A binder for this site has to cover a broad, greasy surface, rich in leucine, valine and methionine, while accommodating the acidic and basic side chains scattered along it. The target is an antitoxin SocA-like Panacea domain-containing protein from Campylobacter, possibly a single domain of it. All structures and binding effects described here are computed, and none is measured.

Target sequence: MLTLIHTFQDKDPDKDFPPELVTRLKLLKLLYYVQGYHLAMFKQEVFKEEIQAWKHGPVVKEVYDWVKNKEDKDLNKELLSNKDLNSLNLHDQQLELITDVLKLYNKYSAYGLRDKTHKEEPWLLTYEEGKNNIITKESLTTFFTPLISR

Starting binder: QSLAGLIVSLFSLMRKIVMITRLIRKLEKLLKGLDEEEEEEEERRAMRRIRRLYRRIFIGDDQ

Computed backbone of the complex, before any changes:
């Protein structure tokens, strides 16, 4: 846990990158928010992969493993070159929600998002030092639904 | 989980990640040049739209 997350935390990467690049750490945190709001709104996941509570916040392990050895510029090139993405089938309401969620959180740096997740119940109630406990869909739904149901 | 199931799951994940990445890049370009007050107003509008969608799905559409 500590060693892998540690490689991301020494500097705020969003301040050093052009605005059009997506950093690895910021992507990991935005996936947590997208999943949480989507579960609250549609009672369905965006992705099937589980989110784990790590020392430095929520992480989709499969995404972390995929990106951990990549430069941010190379990651963006790799993600955007996949031709099969033209078959992605999202309804208009899903796309509308995901877009608005990203607007809510785009201003935060990757480290700002990490610090925010440390104050939220899904991470707080799941995290145990030395373990990679799963933040459940129920925990996400419980936390995010009141934010949007008002 | 079978190996075939794992491969299908990873493809599905990759597609969603790239969609989200494209949306992030589009938003960063769109928001470039907004001052801090304009960006905060856009955030407030986004939350209002999210809450309106919620009401449509769970209150208005269930009638």
């Amino acid at each position: 846990m500590l060693t892998l997350i540690h490689t991301f935390q020494d500097k705020d990467p969003d301040k050093d990158f052009p605005p059009e690049l997506v950093t690895r750490l910021k992507l990991l945190k935005l996936l947590y928010y997208v999943q949480g709001y989507h579960l609250a709104m549609f009672k369905q996941e965006v992705f099937k992969e589980e989110i784990q509570a790590w020392k430095h916040g929520p992480v989709v392990k499969e995404v972390y493993d995929w990106v951990k050895n990549k430069e941010d510029k190379d990651l963006n090139k790799e993600l955007l070159s996949n031709k099969d993405l033209n078959s992605l089938n999202l309804h208009d309401q899903q796309l509308e929600l995901i877009t608005d969620v990203l607007k809510l959180y785009n201003k935060y740096s990757a480290y700002g998002l990490r610090d925010k997740t440390h104050k939220e119940e899904p991470w707080l109630l799941t995290y145990e030092e030395g373990k990679n406990n799963i933040i459940t869909k129920e925990s996400l739904t419980t936390f995010f639904t009141p934010l949007i149901s008002r | 989980q079978s190996l075939a199931g794992l491969i299908v799951s990873l493809f599905s994940l990759m597609r969603k990640i790239v969609m989200i990445t494209r949306l992030i890049r589009k938003l960063e370009k769109l928001l470039k040049g907004l001052d801090e007050e304009e960006e905060e107003e856009e955030e407030r509008r986004a939350m209002r739209r999210i809450r309106r969608l919620y009401r449509r799905i769970f209150i208005g559409d269930d009638q």

The binder has 63 residues and meets the target with two helices. Each variant is made from, and compared with, the template, meaning the best design so far. Edits always refer to binder residues.

## Variant 1: T21K

T21K, in helix 1, has a strongly negative predicted effect. Thr21 rests against the target's Val22 and Leu79, whereas the lysine variant yields no reliable model of the complex. A long, charged side chain probably fits poorly between these nonpolar neighbours.

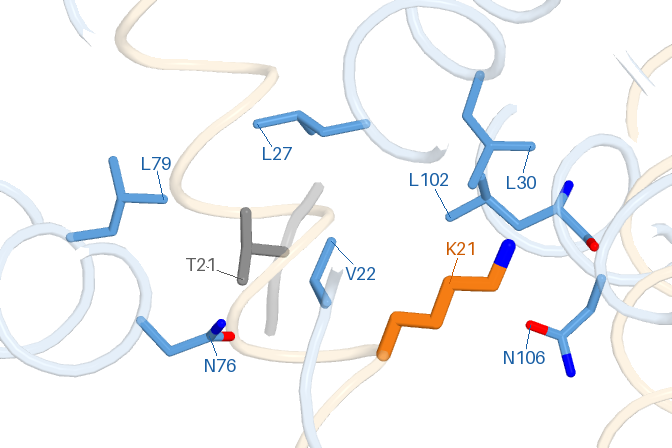
T21K laid onto the template's pose near target Val22 and Leu79, with the old side chain gray, the new one orange and target residues blue. Dashes in these pictures mark polar contacts in a single prediction; only those that persist from model to model count as bonds in the text.

## Variant 2: I50Y and Y54Q

Together, I50Y and Y54Q in helix 2 are expected to reduce affinity sharply. Ile50 sits among the target's Leu97, Asp100, Val101, Leu104 and Ile148, and Tyr54 covers Met41, Ile148 and Ser149. The variant cannot be placed with confidence. Crowding by Tyr50 is a plausible cause, though the edits are not separated.

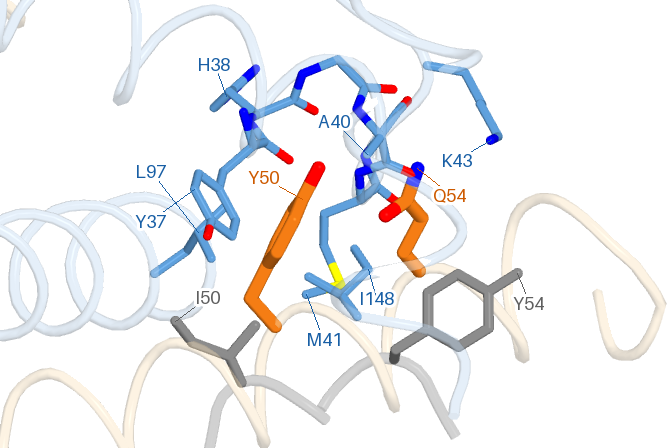
I50Y and Y54Q laid onto the template's pose near target Met41, Leu97 and Ile148.

## Variant 3: E28Q

The predicted effect of E28Q is positive. Glu28, in helix 1, contacts the target's Pro19 and forms a salt bridge with Lys26, while the neutral Gln28 only grazes Asn106. The contacts do not explain the gain, but the salt bridge appears dispensable. E28Q enters the template.

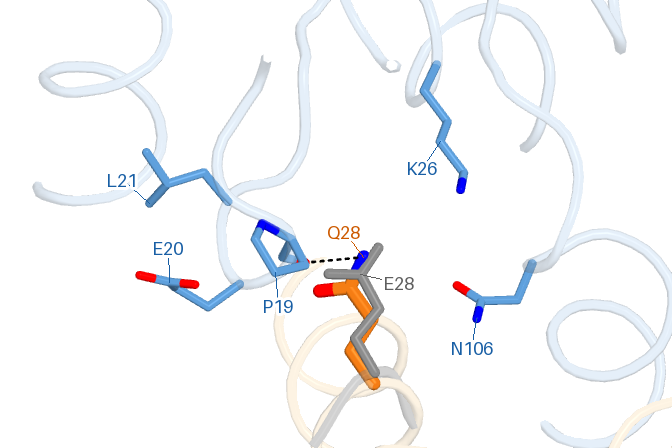
E28Q with target Pro19, Lys26 and Asn106.

## Variant 4: E43D and I50V

Shortening two helix 2 side chains with E43D and I50V has a large negative predicted effect. Glu43 had touched the target's Leu104 and paired with Lys107, and Ile50 had filled its mostly nonpolar pocket. No dependable pose emerges, and lost reach at either position could be responsible.

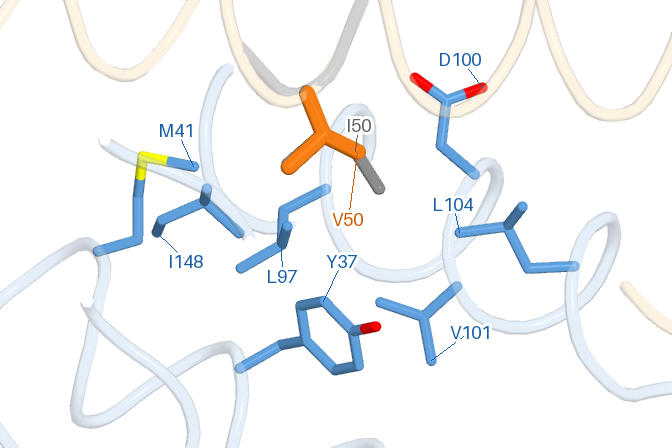
I50V with target Leu97, Val101, Leu104 and Ile148.

## Variant 5: L10I and L23A

L10I with L23A, both in helix 1, is expected to reduce affinity greatly. Position 10 has no lasting target contact with either side chain, but Ala23 gives up the leucine's contact with target Leu102. The binder also settles differently, and its Glu43 leaves target Leu104. Lost nonpolar surface at position 23 is the likelier cause.

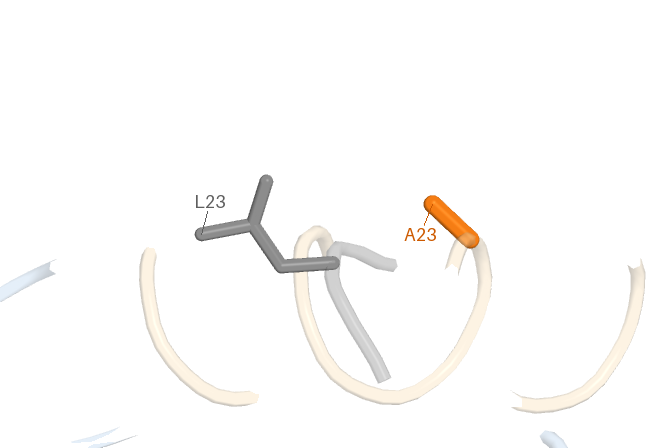
L23A, with the old binder laid onto the new pose and no target residue near enough to draw.

## Variant 6: V18N

For V18N, the predicted effect is strongly negative. Val18, in helix 1, lies against the target's Leu79. Asn18 keeps that contact, reaches Leu85 and hydrogen bonds to the Leu79 backbone. One hydrogen bond probably cannot repay the cost of taking an amide out of water and placing it among leucines.

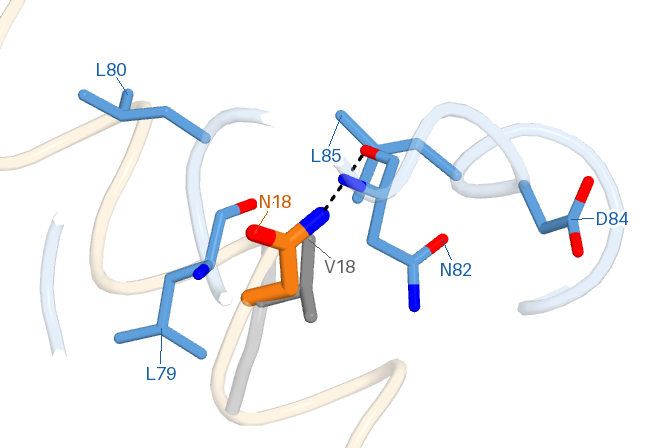
V18N with target Leu79 and Leu85.

## Variant 7: S9H and L23M

Combining S9H and L23M in helix 1 is expected to reduce affinity. His9 hydrogen bonds to the target's Glu49, which Ser9 only brushes in the template. Met23 moves from target Leu102 to Ile98 and Thr99. Leaving Leu102 may outweigh the added bond, although neither edit is tested alone.

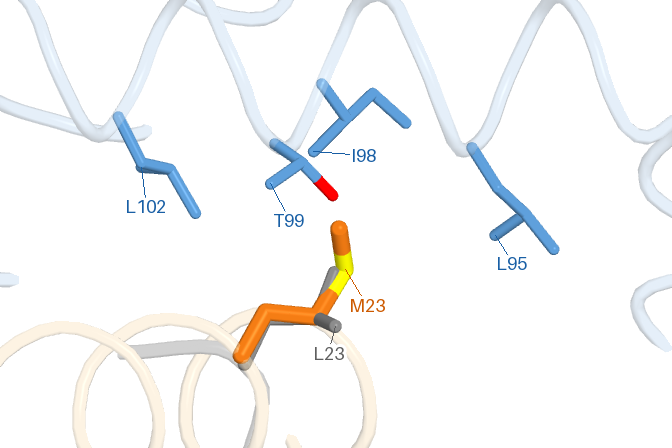
L23M with target Ile98, Thr99 and Leu102.

## Variant 8: E43D and F58Y

The helix 2 pair E43D and F58Y has a very negative predicted effect. Asp43 keeps the salt bridge to the target's Lys107 but loses Leu104. Tyr58 stays on target Met41 and hydrogen bonds to its backbone, but loses Lys43. The binder is repositioned, and its Ile50 also parts from Leu104, so preserving a charge pair does not seem sufficient.

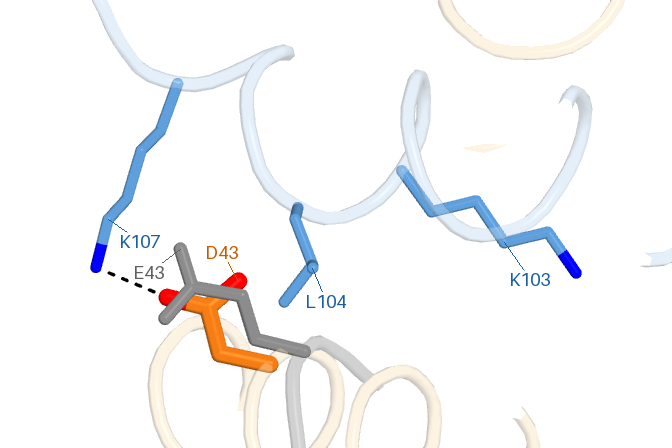
E43D with target Leu104 and Lys107.

## Variant 9: E42W and F58Y

E42W alongside F58Y is expected to reduce affinity by a wide margin. Trp42, in helix 2, still touches the target's Lys103 but cannot form the glutamate's salt bridge. Tyr58 again trades target Lys43 for a hydrogen bond to the Met41 backbone. Replacing an acid with a bulky ring beside a lysine may be costly.

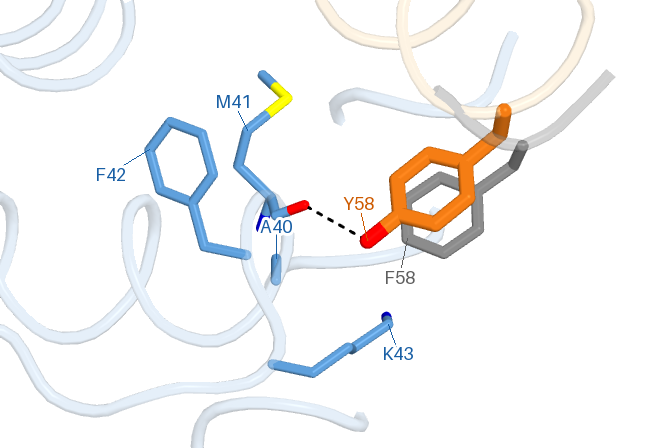
F58Y with target Met41 and Lys43.

## Variant 10: A46G

A46G has a strongly negative predicted effect. Ala46, in helix 2, nestles against the target's Asp100, Lys103 and Leu104, and with glycine there is no trustworthy pose. Removing the methyl group probably both leaves a gap and loosens the helix.

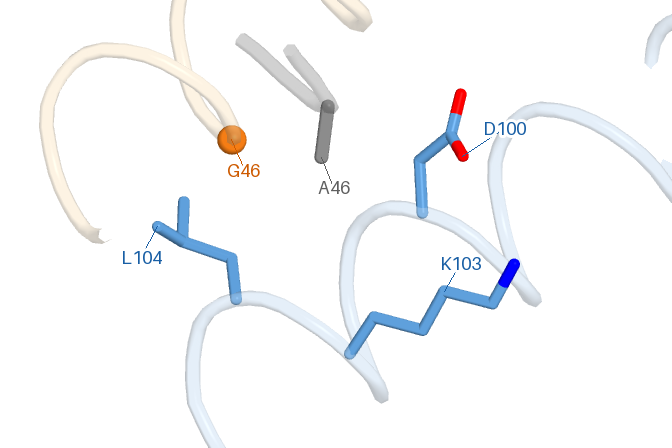
A46G with target Asp100, Lys103 and Leu104.

## Variant 11: L31F and K32R

L31F and K32R, late in helix 1, are together expected to enhance affinity. Phe31 keeps the leucine's contact with target Asn106 and adds Lys103. Lys32 had no persistent partner, whereas Arg32 meets target Pro19 and forms a salt bridge with Glu20. Either extension could account for the gain, which comes despite binder Glu43 losing target Leu104. Both edits are carried forward.

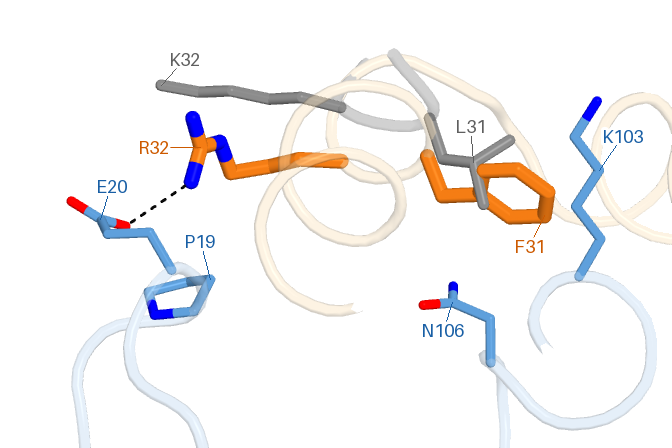
L31F and K32R with target Pro19, Glu20, Lys103 and Asn106.

## Variant 12: S9N and M14K

With S9N and M14K in helix 1, the predicted effect is positive. Asn9 skims the target's Glu49 as serine did, and Lys14 lies against Trp66 as methionine did, presumably through its methylene chain. Elsewhere, binder Glu42 regains its salt bridge with target Lys103. The local contacts offer no clear explanation. Both edits join the template.

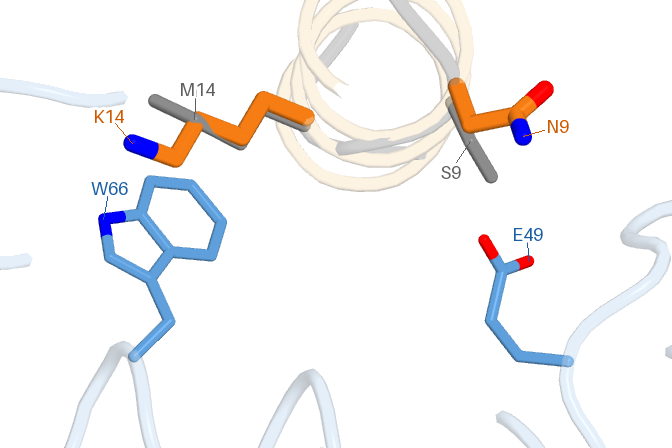
S9N and M14K with target Glu49 and Trp66.

## Variant 13: L53R and F58Y

L53R paired with F58Y is expected to reduce affinity severely. In helix 2, Leu53 contacts the target's Met41 and Gln93, and Phe58 contacts Met41 and Lys43. The variant has no convincing bound model, perhaps because arginine brings a charge to the nonpolar patch around Met41.

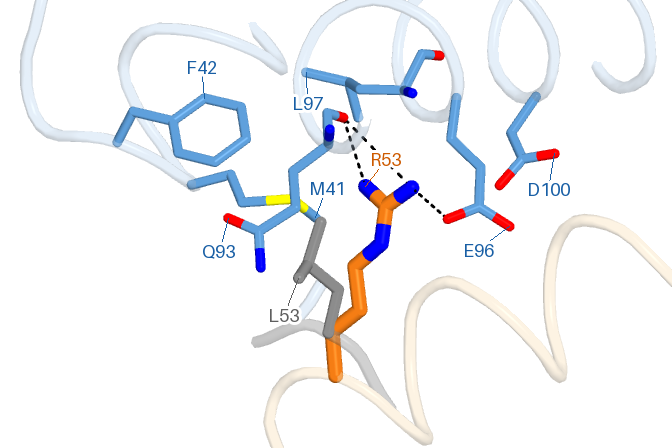
L53R with target Met41, Phe42 and Gln93.

## Variant 14: K29R and L53R

The predicted effect of K29R with L53R is strongly negative, and the complex again cannot be modelled reliably. Lys29, in helix 1, has no consistent target contact, and its edit conserves charge. Suspicion therefore falls on replacing Leu53 beside target Met41, the edit shared with the previous variant.

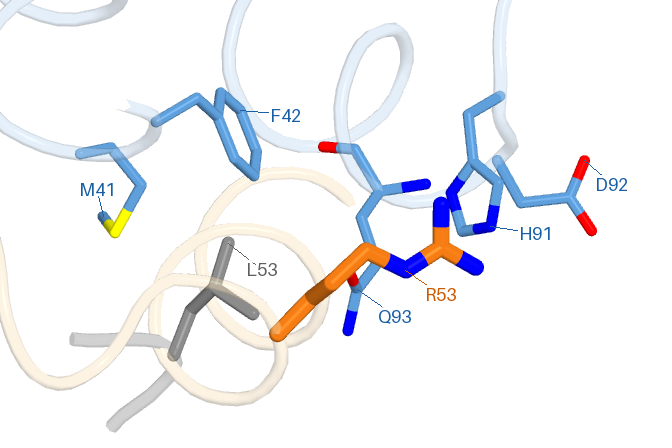
L53R laid onto the template's pose near target Met41, Phe42 and Gln93.

## Variant 15: F58Y

F58Y alone leaves predicted affinity about unchanged, and the template stays. Tyr58 gains the hydrogen bond to the target's Met41 backbone and loses Lys43, while binder Glu42 loses its salt bridge with target Lys103. This suggests that E43D, E42W and L53R drove the losses when paired with F58Y, though the first two were tried on an earlier template.

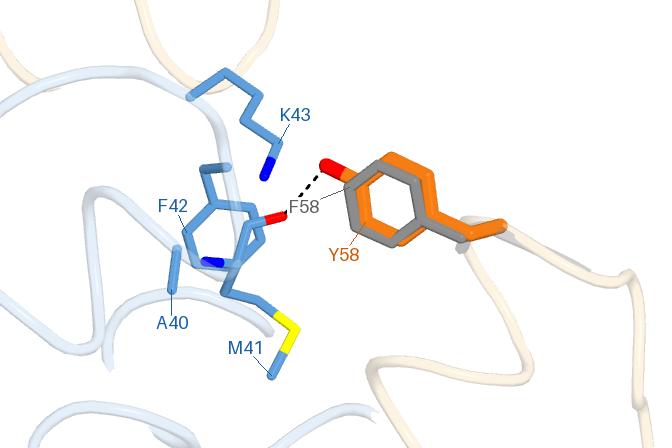
F58Y with target Met41 and Lys43.

## Variant 16: K14E and Y54A

For K14E with Y54A, the predicted effect is roughly neutral, and neither is kept. Glu14 stays against the target's Trp66 and adds a hydrogen bond to it. Ala54 retains target Met41 and Ile148 but loses Ser149. Binder Ile50 picks up target Tyr37, and the Glu42 salt bridge disappears. The edits may offset each other, but the tyrosine ring looks replaceable, which points toward I50Y in variant 2.

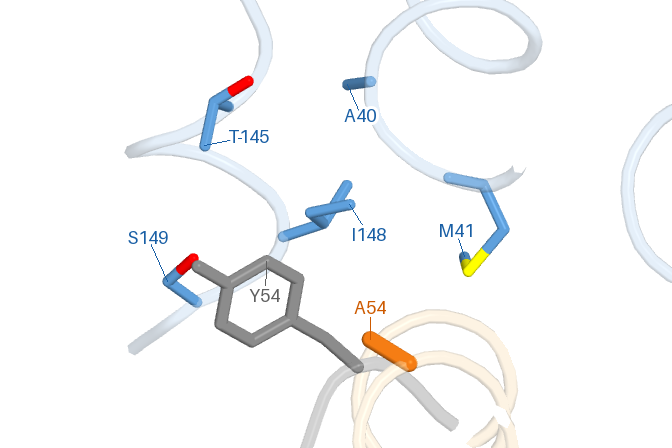
Y54A with target Met41, Ile148 and Ser149.

## The final design

The best design is variant 12, carrying S9N, M14K, E28Q, L31F and K32R. It is predicted to bind far better than the starting binder, with a confidently modelled interface. In that model Arg32 still touches target Pro19, but its salt bridge with Glu20 is absent.

Final sequence: QSLAGLIVNLFSLKRKIVMITRLIRKLQKLFRGLDEEEEEEEERRAMRRIRRLYRRIFIGDDQ

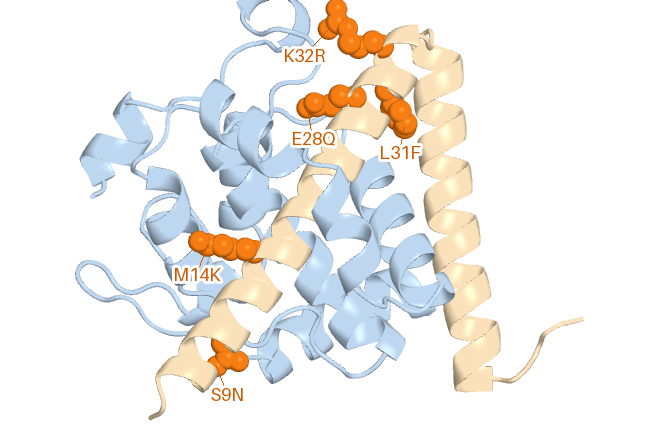
The whole final complex, with the target pale blue, the binder pale orange and side chains that differ from the start as orange spheres.

## What this target wants

On binder helix 1, the predictions favor compact, uncharged side chains facing target Leu79: valine at 18 and threonine at 21. Leu23 appears to suit target Leu102. Leu13, Ile17 and Ile24 also make broad nonpolar contacts, but are untested. The gains come from neutral Gln28, the pairing of Phe31 with Arg32, and the pairing of Asn9 with Lys14, although position 14 seems to accept either charge.

On helix 2, they favor alanine at 46 and, on the evidence of paired edits, isoleucine at 50, leucine at 53 and glutamates at 42 and 43, opposite target Lys103 and Lys107. Position 58 takes phenylalanine or tyrosine, and position 54 may not need a ring.

The predictions argue against lysine at 21, asparagine at 18, glycine at 46 and probably arginine at 53, as well as resizing Leu23, Glu43 or Ile50. No variant that adds a hydrogen bond at an edited position improves predicted affinity, so preserving the nonpolar fit appears to come first.